Mutational analysis of a nanobody designed against thiamine-phosphate pyrophosphorylase

The target was thiamine-phosphate pyrophosphorylase, an enzyme of thiamine biosynthesis, from Actinomycetes. The site comprised helical residues, including Asp28, Trp31, Arg34, Ser35, Asp54, Ala57 and Leu58, and nearby loop residues such as Arg26, Leu50, Pro61 and Glu62. No experiments were used, and all structures and binding effects were computational predictions.

Target sequence: MLELTCAVAEAVHAARPATRVLVDDRPDVAWAARSRGAAVHGVHLGQDDLPVADARALLGPEAIVGLTTGTPELVRAAEAQRDLLDYIGAGPYRRTPTKESGREPLGVDGYPELVAATALPIVAIGDVTCADAAALAGTGVAGVALVRAVMEAEDPGAVVREVLAGFGALPSRFPYFPVIVKYPRDDRSEKS

Starting nanobody sequence: QVQLVESGGGLVQAGGSLRLSCAASGYIYSIQVMGWFRQAPGKEREGVAAMTISSSYALYADSVKGRFTISRDKGKNTVYLQMDSLKPEDTATYYCAARSPKSDEHDYDHWGQGTQVTVSS

Modelled complex:
């Protein structure tokens, strides 16, 4: 895990230094990579992962810390911690075949309520496609997560360019989405 | 001002054990994280283990996971690194470090002087 994370961070930095690299669910991997000087910029946490305050303390004030949400209650809880977070994810946008969340899909219409509940940037997650980006941009979300759409495309560069075009009218303070390193084995294997 | 003093380093045979100690003194109320770093000759300094003070959450580099254990004495501001099943690759200067909340500072803002650990084959 650590070696792969560092290799990905090096490759991303060489290709585009402005791109941010985050580790999904594993603040320990993010911490270890950063302690070696790897260009790993932070972590994206789920609700069952390390509490946001502990992740912030471990990774420091300049690290990017994101948190998965998906309901008004979760968004309001994240808003209460806004000084510790850089963004939140909100999903699932659509029911995903690769990860089960147990929540009803938000769709385009589910986001304006969440955007209104917080000043934090919201990233739409959960099987978002390139075609969805323009409609989602109109909801006030700060961006989208496209892992599945890019992984399945014949021309991933074209998908990325189309998404950027959908967000091109938004203020320049909305950065490119970070590359999130997601491991196929999650923390469930660490139970004992 | 925070002072960190390491102890417990030394020479040990491969497969052996050592326990490092780091005592923190001074204005310690702001410390949020204490951790251990190491630097071998010709290599970059790397993190070994760290612990949050408020929740005592411990984390480890993959290279030491299952062999090293960070712990602390809640009554004293002392953290320990129990190092078991030592390998020659663990030979390094080991540093204790602490993070406090600073509005414009880097990751770890307090460092000990280091203690040498040498693992012979």
């Amino acid at each position: 895990m650590l070696e792969l994370t560092c290799a990905v961070a090096e490759a991303v930095h060489a290709a585009r230094p402005a791109t941010r690299v985050l580790v999904d669910d594993r603040p320990d991997v993010a911490w270890a990579a950063r302690s070696r000087g790897a260009a790993v910029h932070g972590v994206h946490l789920g609700q069952d992962d390390l509490p946001v305050a502990d992740a912030r303390a471990l990774l420091g004030p300049e690290a990017i810390v994101g948190l998965t949400t998906g309901t008004p209650e979760l968004v309001r809880a994240a808003e209460a911690q806004r000084d510790l977070l850089d963004y939140i994810g909100a999903g699932p946008y659509r029911r995903t075949p690769t990860k089960e969340s147990g929540r009803e899909p938000l769709g385009v219409d589910g986001y304006p309520e969440l955007v209104a509940a917080t000043a934090l940037p919201i990233v739409a997650i959960g099987d978002v496609t390139c075609a969805d980006a323009a409609a989602l941009a109109g909801t006030g979300v700060a961006g989208v997560a496209l892992v599945r759409a890019v992984m399945e495309a014949e021309d991933p560069g074209a998908v990325v360019r189309e998404v950027l075009a959908g967000f091109g009218a938004l203020p320049s303070r909305f950065p490119y989405f970070p590359v999130i390193v997601k491991y196929p084995r999650d923390d469930r294997s660490e139970k004992s | 001002q925070v002072q960190l003093v390491e102890s417990g380093g030394g020479l040990v045979q491969a497969g052996g054990s050592l326990r490092l100690s780091c005592a923190a003194s001074g204005y310690i109320y702001s410390i949020q994280v204490m951790g251990w770093f190491r630097q071998a000759p010709g290599k970059e300094r790397e993190g070994v283990a760290a612990m949050t003070i408020s929740s005592s959450y411990a984390l480890y580099a993959d290279s030491v996971k299952g062999r090293f254990t960070i712990s602390r004495d809640k009554g004293k501001n002392t953290v320990y690194l129990q190092m078991d099943s030592l390998k020659p690759e663990d030979t390094a200067t080991y540093y204790c470090a602490a993070r406090s909340p600073k509005s414009d500072e880097h990751d770890y803002d307090h460092w000990g002087q280091g203690t040498q650990v040498t693992v012979s084959s």

Residues were numbered sequentially along each chain, not by an antibody scheme, and all mutations were in the nanobody. Each mutant was built on and compared with the reference, the best design up to that point.

T52V, in CDR2, was predicted to improve binding. Nanobody Thr52 had packed against target Asp54 and Leu58, whereas valine only grazed these residues and target Ala57, and nanobody Tyr57 lost its contact with target Leu58. The contacts therefore did not explain the gain, although replacing a hydroxyl with a methyl may suit a partly nonpolar surface. This mutant became the reference.

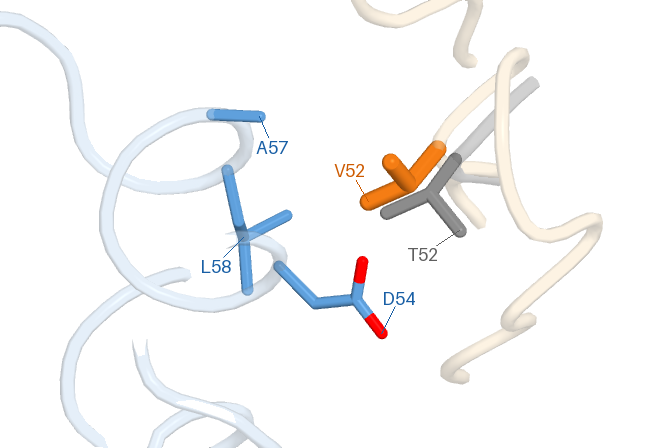
T52V near target Asp54, Ala57 and Leu58, with the old side chain in gray, the new one in orange and target residues in blue. Each close-up shows one of several predicted models, with close polar atoms joined by dashes; a bond that most other predictions lack is treated as absent in the text.

A50S/S55R/P101T ranked far worse and was discarded. In the reference, CDR2 residues Ala50 and Ser55 had packed on target Trp31 and hydrogen-bonded to target Asp54, respectively, while CDR3 Pro101 had only brushed target Pro61. The mutant could not be placed reliably on the target, and this comparison could not separate the three mutations.

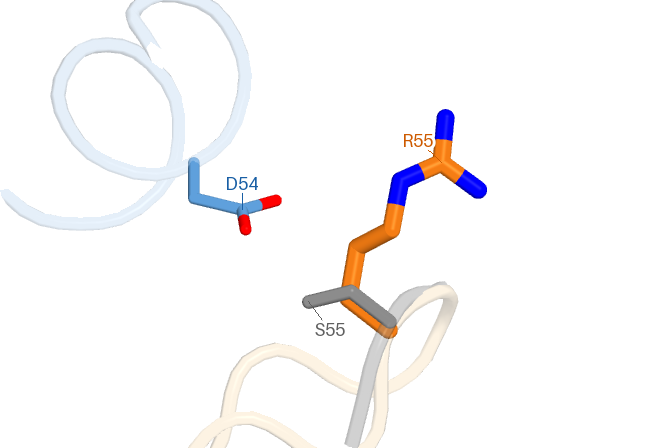
S55R beside target Asp54, with the mutant overlaid on the earlier design's pose.

For A50S alone, the predicted effect was strongly negative. No reliable complex was obtained, so this mutation was sufficient to produce a loss like that of the triple mutant. Serine adds only a hydroxyl to alanine, but burying that group against target Trp31 would probably cost hydration without providing a hydrogen-bond partner.

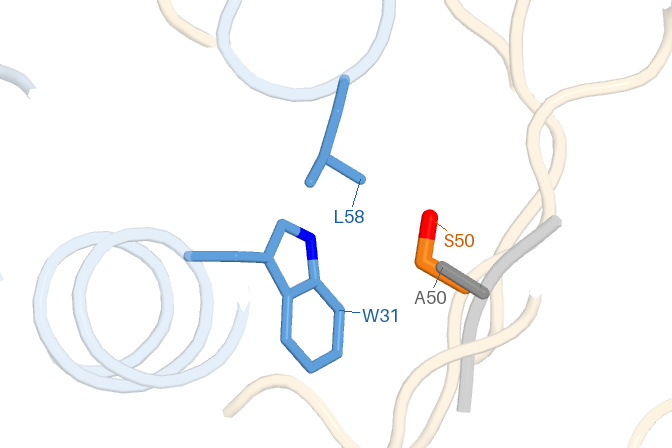
A50S with target Trp31 and Leu58.

A50V was predicted to impair binding. Valine kept the alanine's contact with target Trp31 and also reached target Leu58, so an extra hydrophobic contact did not ensure a better design. Together with the serine result, this suggested a tight, nonpolar space at nanobody position 50, and Ala50 was retained.

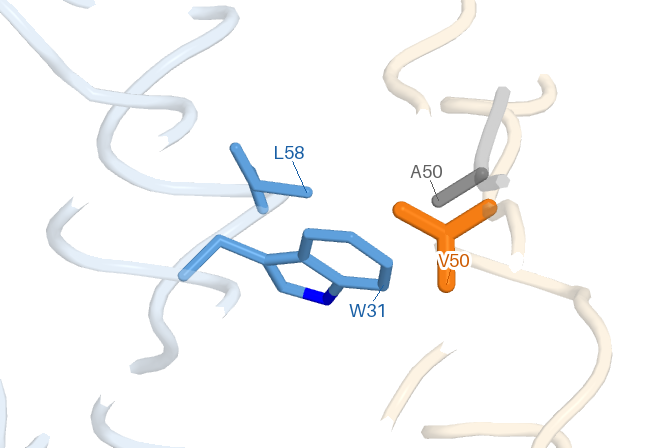
A50V next to target Trp31 and Leu58.

The S55N mutant ranked worse than the reference. Asparagine formed a hydrogen bond to target Asp54, as serine had, so the contacts offered no clear explanation. The longer amide may have made the bond with less favorable geometry.

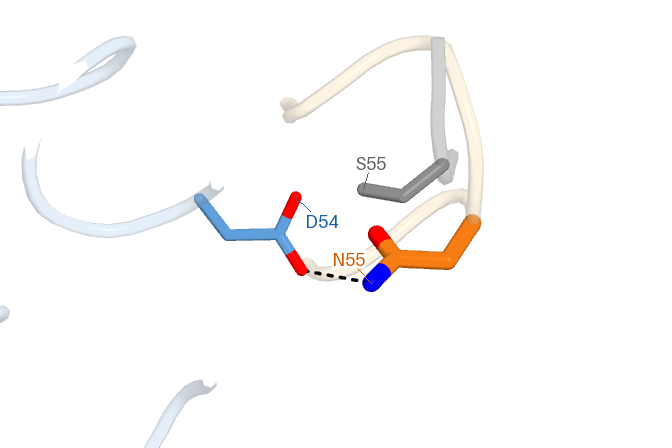
S55N and target Asp54.

Y57F, in CDR2, was predicted to be deleterious. Both aromatic rings packed on target Leu50, and the only chemical difference was the missing hydroxyl. A polar tip may be useful at this position, near the acidic target Asp54, although no lost hydrogen bond was identified.

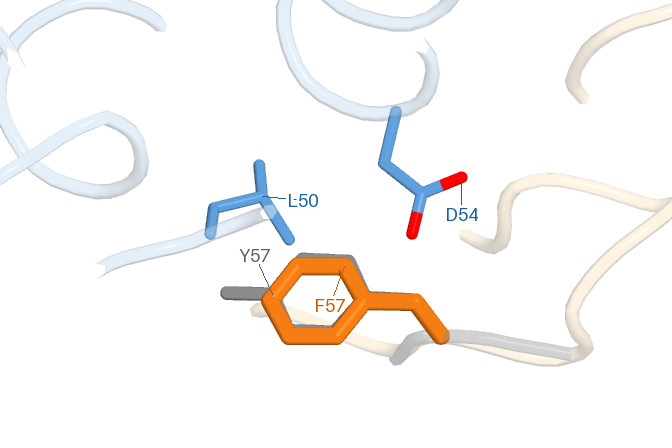
Y57F with target Leu50 and Asp54.

The predicted effect of S55T was negative. The serine's hydrogen bond to target Asp54 gave way to a marginal contact. Threonine also carries a hydroxyl, but in this background its added methyl may have hindered the orientation needed for bonding. The reference still carried only T52V.

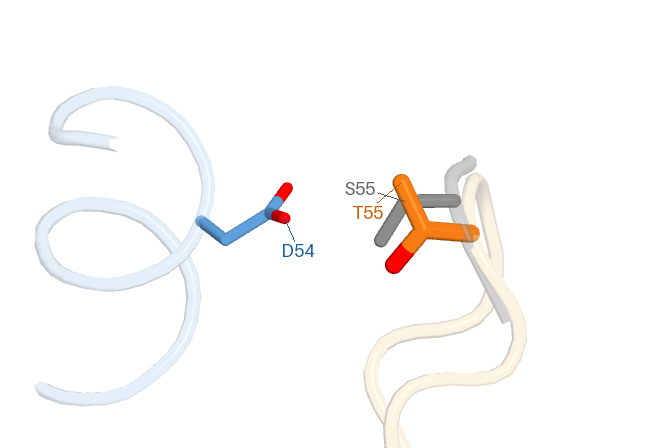
S55T next to target Asp54.

Y57R was predicted to be beneficial. Like tyrosine, arginine packed on target Leu50, but it also lay against target Asp54 and formed a salt bridge with it. Nanobody Val52 gained packing on the same aspartate. Arginine's hydrocarbon stem and charged tip plausibly matched this pairing of a leucine and an acid, in keeping with the poorer ranking of nonpolar phenylalanine. The mutation was carried forward.

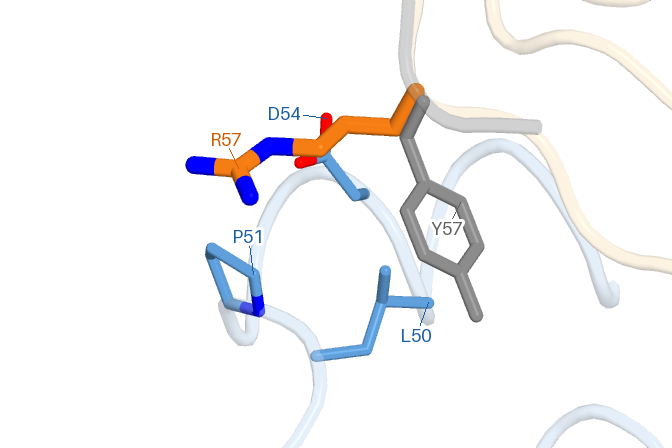
Y57R among target Leu50, Pro51 and Asp54.

A50Y/E105Q/H106W ranked far worse and was not kept. Beforehand, nanobody Ala50 had rested on target Trp31, while in CDR3 Glu105 had made a backbone hydrogen bond to target Arg34 and His106 had packed against that arginine. The mutant had no dependable binding pose. Tyrosine was a likely contributor, given the sensitivity of position 50, but the CDR3 mutations could also have been responsible.

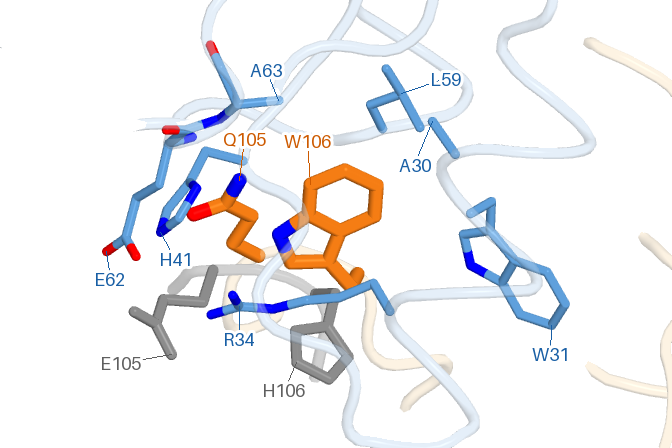
H106W and E105Q with nearby target residues, including Trp31, Arg34 and Glu62.

S55T/D104K/E105T was predicted to improve binding and became the reference. In CDR3, Asp104 had sat close to the like-charged target Glu62, whereas lysine made only glancing contact with target Pro61 and Glu62. Nanobody Thr105 packed on target Glu62, replacing the glutamate's backbone hydrogen bond to target Arg34. This time, nanobody Thr55 both hydrogen-bonded to and packed against target Asp54. Elsewhere, nanobody Gln32, Val52 and Leu59 gained packing on target Ala57, Leu58 and Trp31, respectively.

Removing two acids near a target glutamate may have relieved repulsion, but no mutation could be credited individually. Because S55T had ranked worse alone, before Arg57 was introduced, it either depended on its background or was outweighed by the CDR3 changes.

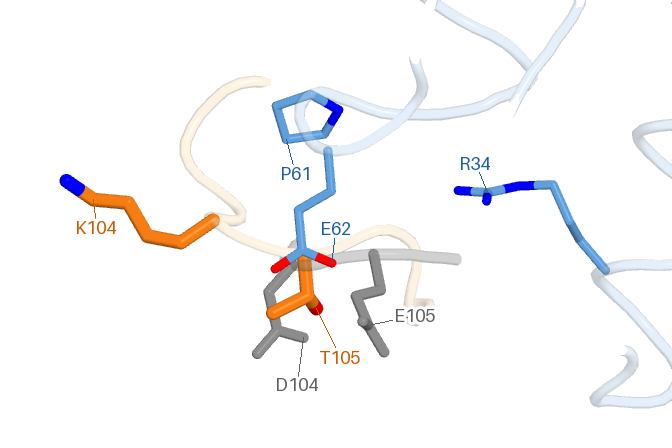
E105T and D104K near target Arg34, Pro61 and Glu62.

The M34A/S54T mutant ranked better. Neither CDR1 position 34 nor CDR2 position 54 touched the target consistently, before or after mutation, so direct contacts did not account for the result. An indirect effect on the neighboring nanobody residues Val33 and Thr55 was possible. Both mutations entered the reference.

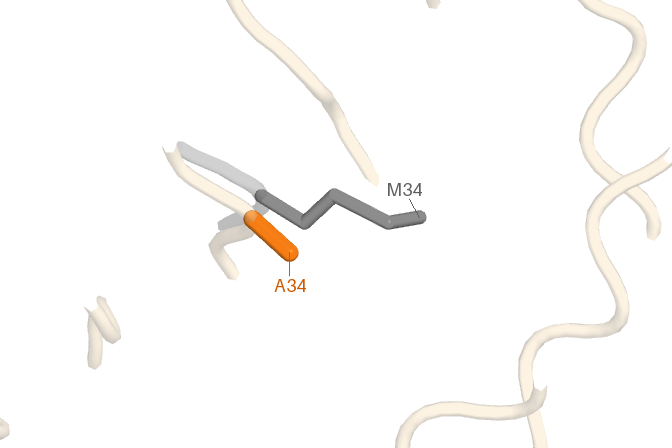
M34A, with no target residue close enough to be drawn.

S103T/H106Y/Y108I, all in CDR3, was predicted to be strongly deleterious and was rejected. Nanobody His106 had by then been hydrogen-bonding to and packing against both target Arg34 and Glu62, but tyrosine merely brushed target Pro61 and Glu62. Nanobody Tyr108 had hydrogen-bonded to target Trp31, whereas isoleucine, which has no polar side-chain group, made no lasting contact. Position 103 remained at the fringe of target Pro61.

Although nanobody Asp107 gained packing on target Pro61, framework Gly47 lost its backbone hydrogen bond to target Ser35, and Val52 lost its packing on target Ala57 and Leu58. Removing the CDR3 hydrogen bonds may thus have unsettled the wider interface, though the individual contributions were unresolved.

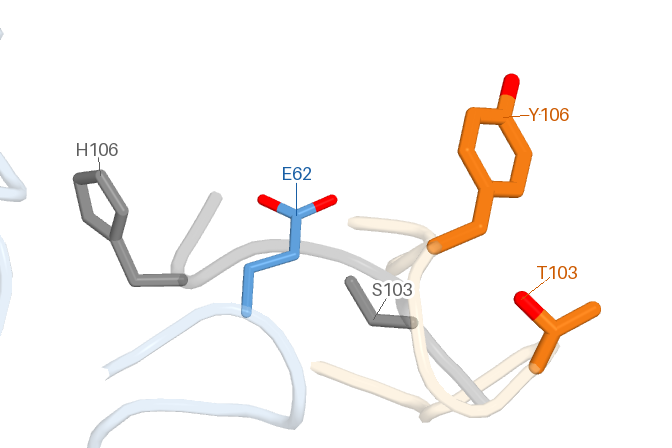
H106Y and S103T near target Glu62, with the old nanobody overlaid on the new pose.

For T55Y/R57N/K104F, the predicted effect was strongly negative, and the reference was unchanged. Nanobody Thr55 had hydrogen-bonded to target Asp54, Arg57 had packed along target Leu50, Pro51 and Asp54, and Lys104 had lightly touched target Pro61 and Glu62. No credible pose was found for the mutant. It lacked two positive charges near target acids and had a bulky ring in place of a small hydrogen-bond donor, any of which could have mattered.

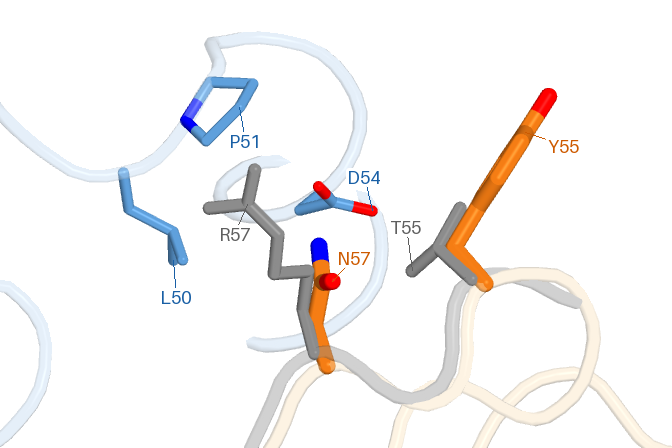
T55Y and R57N near target Leu50, Pro51 and Asp54, with the mutant overlaid on the earlier design's pose.

V33L/L59F ranked worse and was set aside. In CDR1, Val33 had packed on target Ala57 and Leu58, but leucine kept only the latter contact. In CDR2, Leu59 had spanned target Pro27, Asp28, Trp31 and Leu58, whereas phenylalanine contacted target Leu50 and Leu58. Framework Phe37 gained packing on target Ser35, but nanobody Val52 and Thr55 lost theirs on target Asp54, as did Arg57 on target Pro51. The larger side chains, singly or together, appeared to disturb an already close fit.

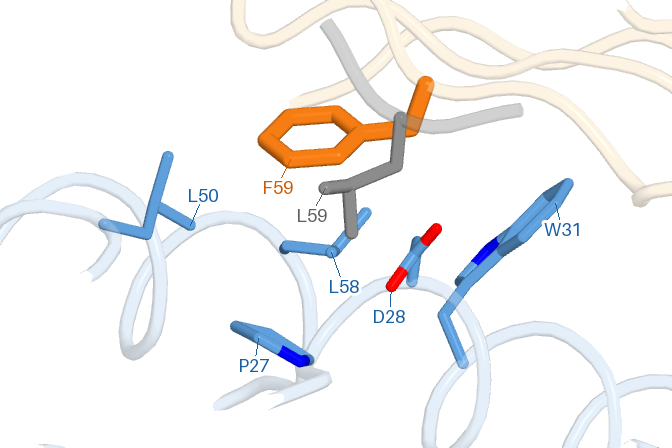
L59F among target Pro27, Asp28, Trp31, Leu50 and Leu58.

A50E was predicted to impair binding severely and was not adopted. The mutant could not be positioned with confidence. Where alanine had packed on target Trp31, glutamate would bring both bulk and charge, consistent with the inference that this space suited only a small nonpolar side chain.

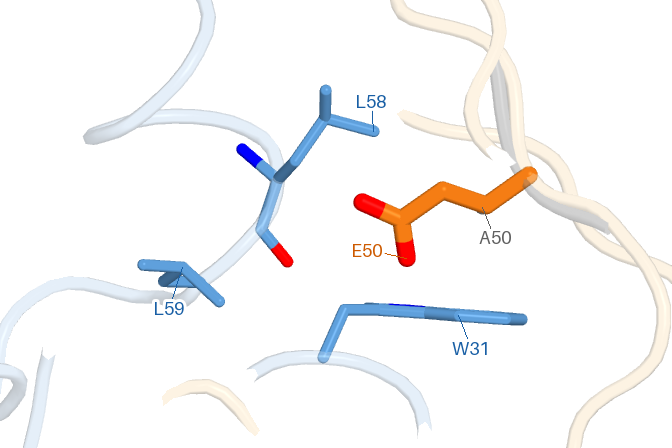
A50E near target Trp31, Leu58 and Leu59, with the mutant overlaid on the earlier design's pose.

The V52I/S103W mutant ranked far worse and was also dropped. Nanobody Val52 had packed on target Asp54, Ala57 and Leu58, while Ser103 had scarcely reached target Pro61. No reliable complex emerged. Isoleucine may have overfilled the valine's space, or tryptophan may have disrupted CDR3, but neither was tested alone.

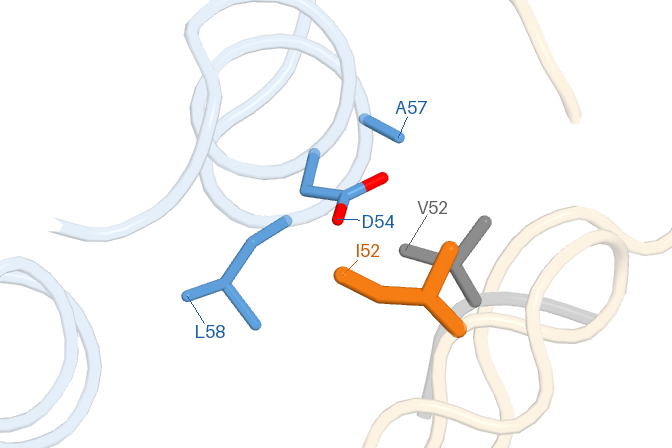
V52I with target Asp54, Ala57 and Leu58.

Q32A/P101K/D107L was predicted to be neutral and did not replace the reference. Shortening CDR1 Gln32 removed its packing on target Ala57. CDR3 positions 101 and 107 had no persistent target contact in either design, although Asp107 had formed a salt bridge with target Arg34 in the starting complex. These positions appeared tolerant, unless opposing effects had canceled.

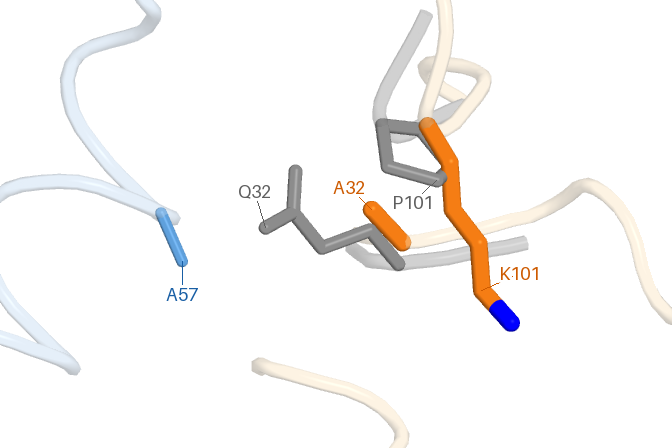
Q32A and P101K with target Ala57.

The best design overall carried M34A/T52V/S54T/S55T/Y57R/D104K/E105T. It ranked far better than the starting nanobody, and its interface was predicted with confidence.

Final nanobody sequence: QVQLVESGGGLVQAGGSLRLSCAASGYIYSIQVAGWFRQAPGKEREGVAAMVITTSRALYADSVKGRFTISRDKGKNTVYLQMDSLKPEDTATYYCAARSPKSKTHDYDHWGQGTQVTVSS

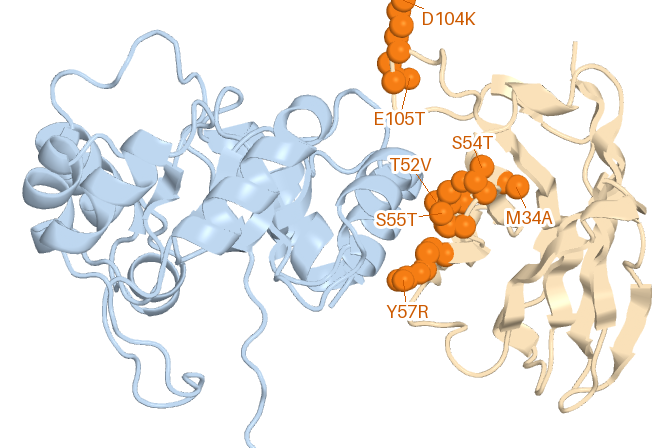
The final complex, with the target in pale blue, the nanobody in pale orange and side chains that differ from the start as orange spheres.

Taken together, the predictions favored compact nonpolar side chains against target Trp31, Ala57 and Leu58, supplied by nanobody Val33, Ala50, Val52 and Leu59. Around target Asp54, they favored a small hydroxyl-bearing residue at nanobody position 55, with the choice of serine or threonine possibly depending on context. Arginine was preferred at position 57, where it packed on target Leu50, Pro51 and Asp54, although its salt bridge was not seen in the final model.

In CDR3, the favored design had His106 hydrogen-bonded to target Arg34 and Glu62, Tyr108 to target Trp31, and Arg99 to the backbone of target Ala57 and Leu58. The framework added a backbone hydrogen bond from Gly47 to target Ser35, and salt bridges from Asp62 and Lys65 to target Arg26 and Asp28, respectively. Neither Arg99 nor these framework residues was mutated.

The predictions argued most clearly against anything larger or more polar than alanine at nanobody position 50, and also against phenylalanine at 57 and asparagine at 55. With less certainty, because the mutations were combined, they disfavored enlarging the other nonpolar contact residues, replacing His106 and Tyr108, and keeping acidic CDR3 side chains near target Glu62.